# Side-chain changes in a minibinder against KorC

The starting design is a 90-residue minibinder that lays its first two helices against the bacterial protein KorC. Every structure and outcome here is a prediction, and none rests on measured binding.

Target sequence: MSENNTEVIRGLIEAGTFNGYTLVNGEDWQKPTPQEIELVRALIPMTDIQLANRLDVDERTIRKWKSGQTRMVYTTWCCLCWLAGLGMPLDKIISG

Starting design: SIREEIFQEIQNLHKSAIAYMALAKRSIREGSSRQLLENITRVLEILAKRTEEVLKEAEEEGVPEEGIEAAKEAISIMKEAIKLLREALQ

Co-folded model of the target and the binder:
Amino acid sequence: MSENNTEVIRGLIEAGTFNGYTLVNGEDWQKPTPQEIELVRALIPMTDIQLANRLDVDERTIRKWKSGQTRMVYTTWCCLCWLAGLGMPLDKIISG
Amino acid sequence: SIREEIFQEIQNLHKSAIAYMALAKRSIREGSSRQLLENITRVLEILAKRTEEVLKEAEEEGVPEEGIEAAKEAISIMKEAIKLLREALQ
Repeated sequence: MSENNTEVIRGLIEAGTFNGYTLVNGEDWQKPTPQEIELVRALIPMTDIQLANRLDVDERTIRKWKSGQTRMVYTTWCCLCWLAGLGMPLDKIISG
Repeated sequence: SIREEIFQEIQNLHKSAIAYMALAKRSIREGSSRQLLENITRVLEILAKRTEEVLKEAEEEGVPEEGIEAAKEAISIMKEAIKLLREALQ
């Protein structure tokens, strides 16, 4: 897995380009935008087929998240963040 | 307003460009893994594409010149950072 991927995203959060409320416990969670999904996806070193198989979803579902056609389910988002090396949002409380 | 939203996004992208140039240079200097350099590159490519789209919207909507110049600068910074990363990955 990639080292320092948390630092990659942290810089975007501090700049206002990435919403930190996407990376927190479900009680405070805000749904990521398609751009935020694309950014997290970029940190996962898998093909769409490999990722779809890992998550047990159809490859078309991955494309639908990127286009905004399908609502991102929180638990799936948590898996994406985990695979991206960002940790598990389920365990995180936003401090802001 | 739409103009204020576009202007704010440009400011955020400009800050991101500056932060990512610094991250790119530090990662290269510290000998970070190939995977991390590739990750930074992919993020920069996404941000650069978005910034070009936002620049076009800004021109169409009449965003102040300060915003237009910031978007152009952000794109220039992002492209230079990508160049540095690609050279390091060769």

On the binder's first helix, Y20 and L23 cover target V8, and Y20 also reaches target L12. Binder N12, K15 and S16 meet the target's A15–T17 stretch, while binder R26 forms a salt bridge with target E7.

On the second helix, binder V43 and I46 rest on target L39. Binder N39 and R42 hydrogen-bond to target N5 and the backbone of target A42, respectively. Binder Q35, L36 and R50 lie against target P45, E3/N4 and Q35, in that order.

Each trial modifies the best design so far, called the working design.

## Trial 1: S16N and L36T

This pair is expected to weaken the complex greatly. The binder adopts a different pose, where N16 lies against target Q35 and the S16 hydrogen bond to target T17 is gone. The shorter T36 also loses leucine's contact with target E3 and N4. Either loss could matter.

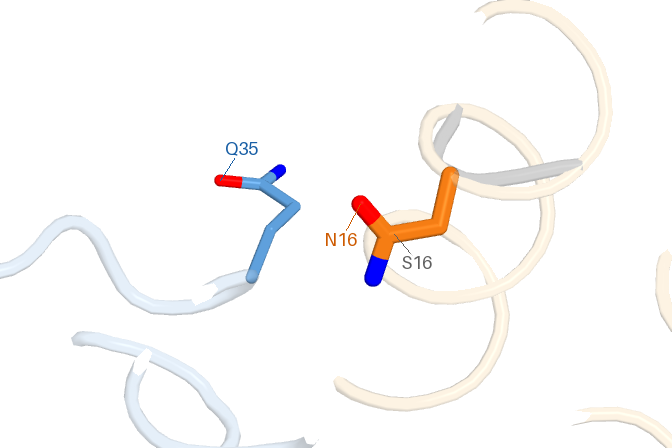
S16N near target Q35, with the old binder overlaid on the new pose; close-ups show old side chains in gray, new ones in orange and target residues in blue. Only one of the repeated predictions is pictured each time, with dashes for its possible hydrogen bonds; the text counts only contacts that most of the models share.

## Trial 2: N12Y and L36R

Predicted binding drops with these two changes. Binder R36 gains salt bridges to target E3 and E7, a hydrogen bond to the N4 backbone and contact with V8. Binder S33 also bonds to target E3. However, Y12 loses asparagine's hydrogen bond to the target G16 backbone and its contact with A15, which may outweigh those gains.

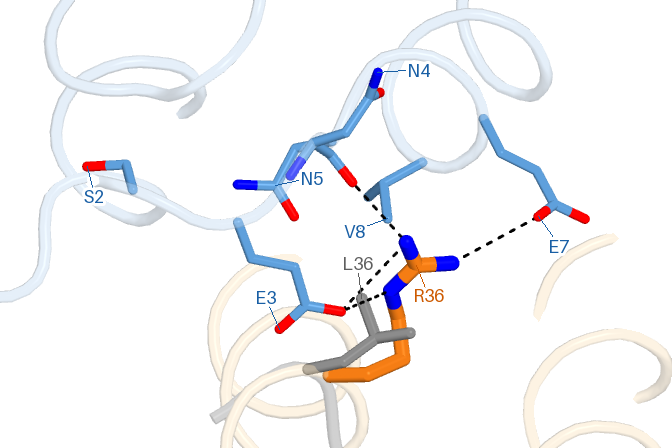
L36R among target E3, N4, E7 and V8.

## Trial 3: N12W and N39T

Against the working design, this variant is predicted to be far worse. No reliable pose emerges, so its contacts are unknown. Both changes remove asparagines that hydrogen-bond to the target, at G16 and N5, and neither bulky tryptophan nor short threonine is likely to reproduce that geometry.

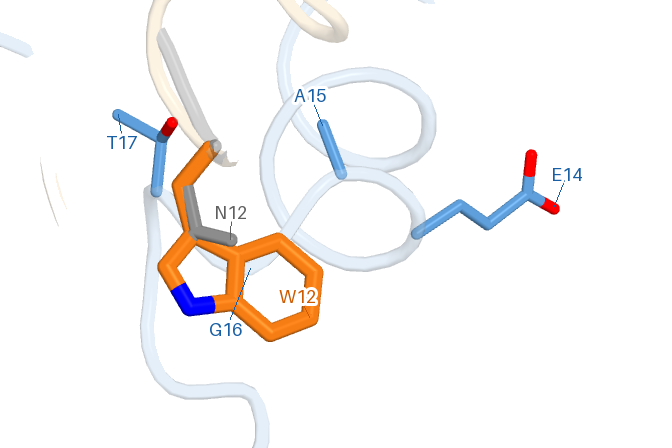
N12W beside target A15, G16 and T17, with the variant placed in the earlier pose.

## Trial 4: S33E and R50Y

Together, these seem strongly unfavorable to predicted binding. E33 puts a negative charge close to target E3, which serine only grazed, so repulsion is a plausible cause. Y50 keeps arginine's contact with target Q35 but drops its positive charge. New contacts from binder Q35 to target E3 and binder L47 to target L39 do not compensate.

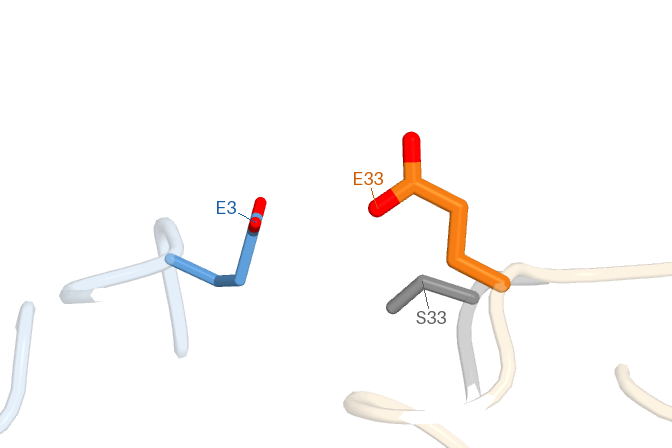
S33E next to target E3.

## Trial 5: N12I and S33A

Carrying N12I and S33A, the binder is predicted to bind far worse than the working design. The pose shifts, and I12 leaves the target's A15–T17 stretch for P34 and E38. A33 gives up only a faint touch on target E3, so I suspect the lost asparagine hydrogen bond, though this pair cannot prove it.

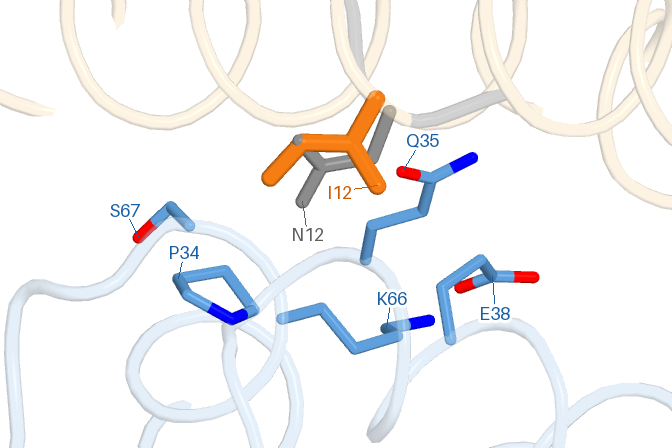
N12I near target P34 and E38, with the old binder overlaid on the new pose.

## Trial 6: L13V and S32A

Once these changes are made, the binder is expected to grip KorC much more loosely. Binder L13 and S32 originally just brush target T17 and E3. The variant docks differently, with V13 grazing target E38 and A32 making no lasting contact. Such marginal contacts hardly explain the loss.

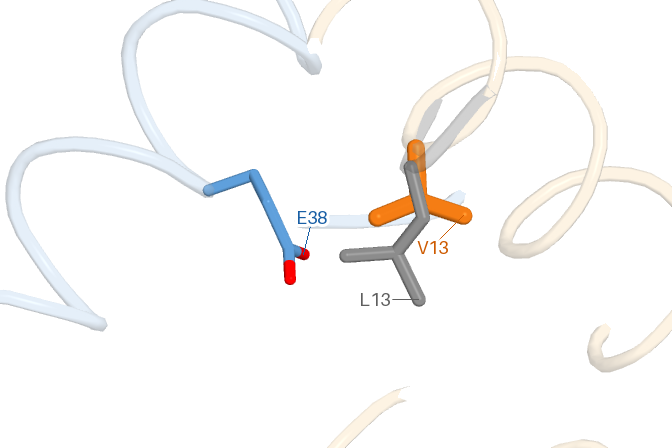
L13V near target E38, with the old binder overlaid on the new pose.

## Trial 7: L13V

Note that L13V alone is also expected to weaken the complex greatly. Valine grazes target T17 just as leucine does, and binder S33 gains a hydrogen bond to target E3, so the contacts offer no explanation. Valine's β-branched side chain suits helices less well, which might unsettle this part of the binder.

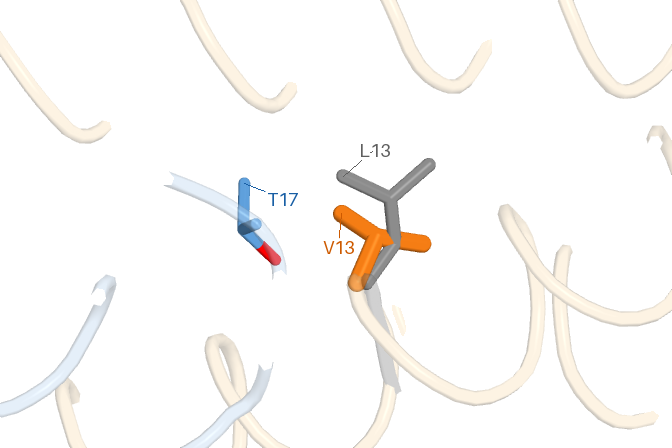
L13V beside target T17.

## Trial 8: L13F and R50H

Modelled binding falls sharply with this pair, and no dependable pose is found. F13 puts a ring where leucine skims target T17, and H50 shortens the side chain lying along target Q35. Both smaller and larger replacements for L13 have now fared badly, although R50H could be responsible here.

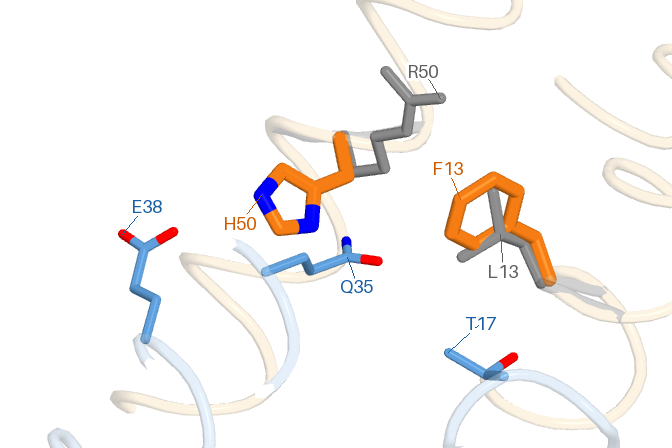
R50H and L13F near target T17, Q35 and E38, with the variant placed in the earlier pose.

## Trial 9: R26K and N39L

The prediction for this pair is far worse than for the working design. The binder's placement is uncertain. Lysine keeps the charge that pairs with target E7, but has less reach and fewer hydrogen-bond donors than arginine. Leucine cannot replace the side-chain bond from binder N39 to target N5.

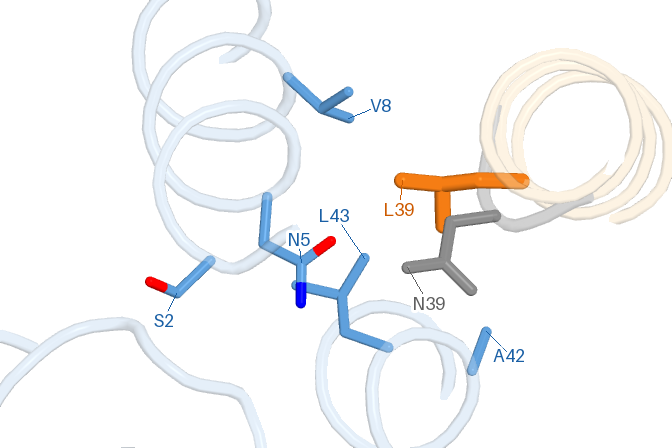
N39L among target N5, V8, A42 and L43.

## Trial 10: R42I and V43W

These changes appear highly unfavorable to predicted binding, leaving no trustworthy pose. Isoleucine cannot donate the hydrogen bond that binder R42 makes to the target A42 backbone. Tryptophan may also be too large where binder V43 meets target L39.

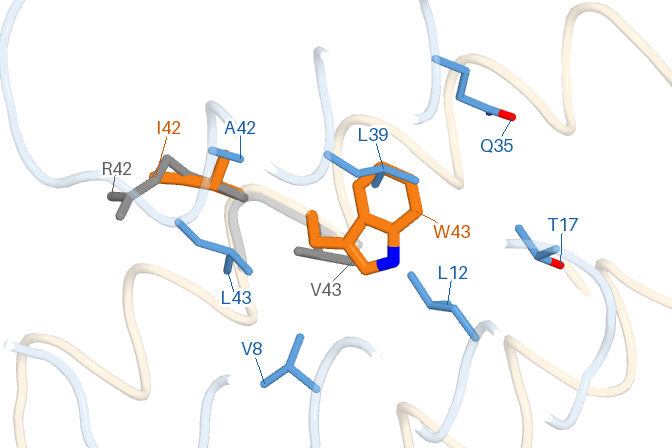
V43W and R42I near target V8, L39, A42 and L43, with the variant placed in the earlier pose.

## Trial 11: R26M

With R26M alone, the binder is computed to bind far worse than the working design. The salt bridge to target E7 disappears, M26 finds no stable partner, and the pose changes. Methionine is long but neutral, which suggests that the charge pair helps position the binder. The earlier lysine variant, with its second change, leaves open whether charge alone suffices.

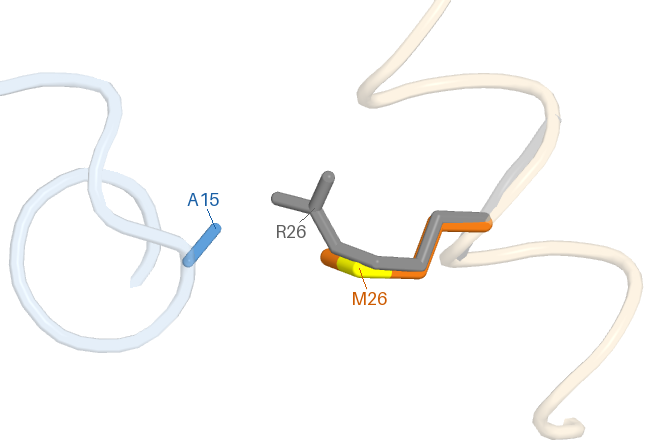
R26M with target A15, the old binder overlaid on the new pose.

## Trial 12: I40E and L47M

After these changes, the expected grip is much looser, with no convincing pose. Binder I40 lightly touches target V8, and binder L47 skirts target L12, T17 and L39. A charge beside this largely nonpolar patch is probably costly, though the more flexible methionine may contribute.

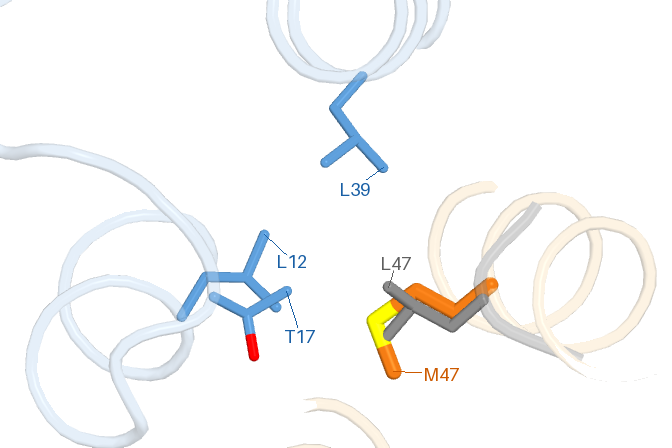
L47M near target L12, T17 and L39.

## Trial 13: N12I and I40F

This combination is expected to weaken the complex severely, and its pose is unresolved. I12 again removes the side chain that bonds to the target G16 backbone, while F40 adds bulk near target V8. Every variant lacking binder N12 has fared worse, but each carries a second change.

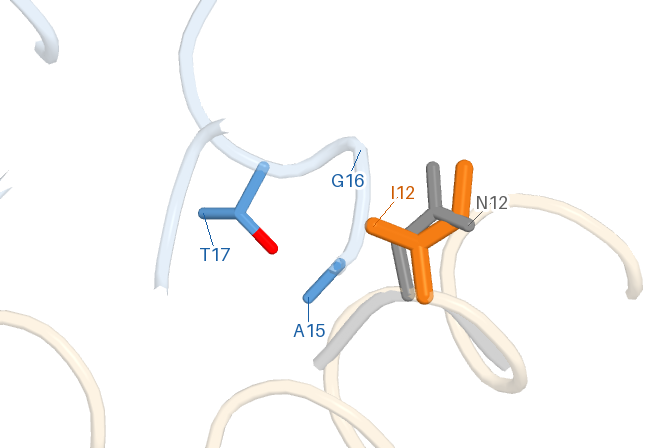
N12I beside target A15, G16 and T17, with the variant placed in the earlier pose.

## Trial 14: Y20F

Predicted binding rises with Y20F. Removing the hydroxyl gives up a hydrogen bond to the target V8 backbone, but the ring still covers target V8 and L12, and binder V43 now reaches target L12 too. The patch may close more snugly without the hydroxyl. Y20F is carried forward into the working design.

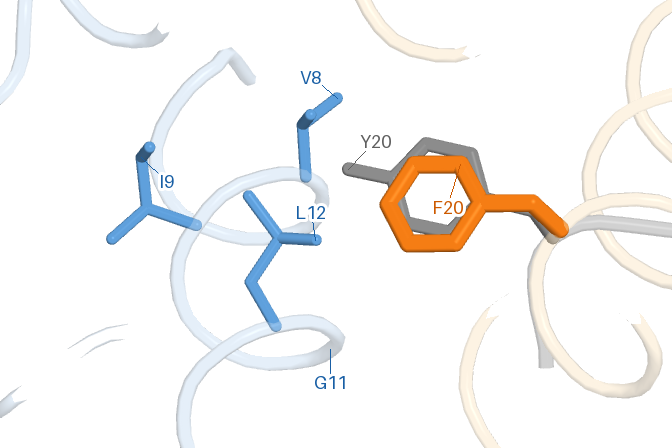
Y20F against target V8, G11 and L12.

## Trial 15: K15M

Relative to the new working design, K15M is predicted to be far worse. Methionine rests on target A15 as lysine does. Binder F20 gains contact with target G11, while binder Q35 loses target P45. These small shifts do not explain so large a drop, but lysine's charge may suit the acidic target helix nearby.

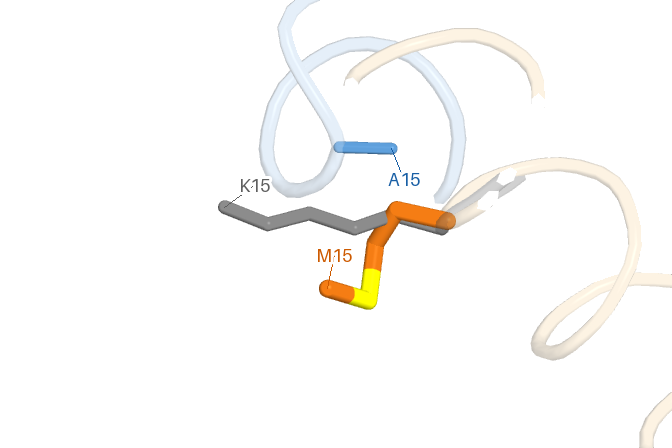
K15M against target A15.

## Trial 16: F20Q and S33K

Placed in the working design, this pair seems favorable to predicted binding. Q20 restores the hydrogen bond to the target V8 backbone and stays against target L12. Binder L23 and V43 gain contact with target V8, while binder V43 and L47 let go of target L12.

K33 loses the hydrogen bond that S33 makes to target E3 in the working design and has no persistent contact, though its charge might help at a distance. Neither change can take sole credit, and both are kept.

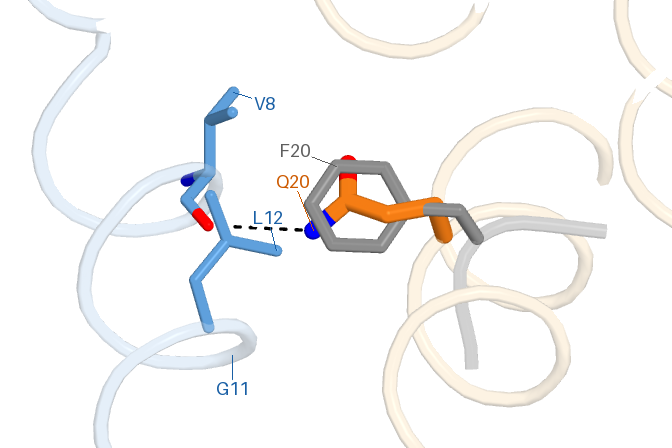
F20Q beside target V8, G11 and L12.

## The resulting design

The best design overall differs from the start by Y20Q and S33K. It is predicted to bind far better than the start, with a confidently modelled interface.

Final design: SIREEIFQEIQNLHKSAIAQMALAKRSIREGSKRQLLENITRVLEILAKRTEEVLKEAEEEGVPEEGIEAAKEAISIMKEAIKLLREALQ

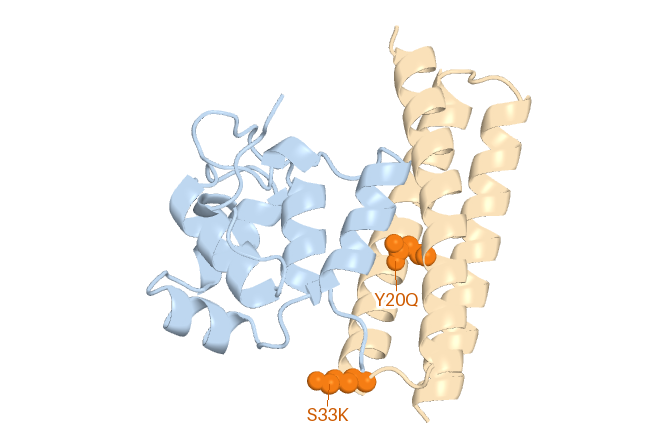
The final complex, with the target in pale blue, the binder in pale orange and the changed side chains as orange spheres.

## What KorC wants from a binder

The predictions favor a nonpolar center, with binder L23, V43, I46 and L47 covering target V8 and L39. At binder position 20, phenylalanine improves on tyrosine, and glutamine paired with K33 does better still. All three touch target L12, so that contact appears not to need a ring.

Around this center, the predictions favor keeping binder R26 opposite target E7, along with K15 and L13. Each suffers a large predicted loss when changed alone, to methionine, methionine and valine respectively.

Evidence from paired changes is less direct. It supports keeping the polar side chains of binder N12, S16, N39 and R42, which hydrogen-bond to target G16, T17, N5 and A42, and retaining L36 and R50 at the edges.

On the same evidence, the predictions argue against acidic residues near target E3 or V8, bulky rings at binder positions 40 and 43, and trading those polar contacts for hydrophobic ones.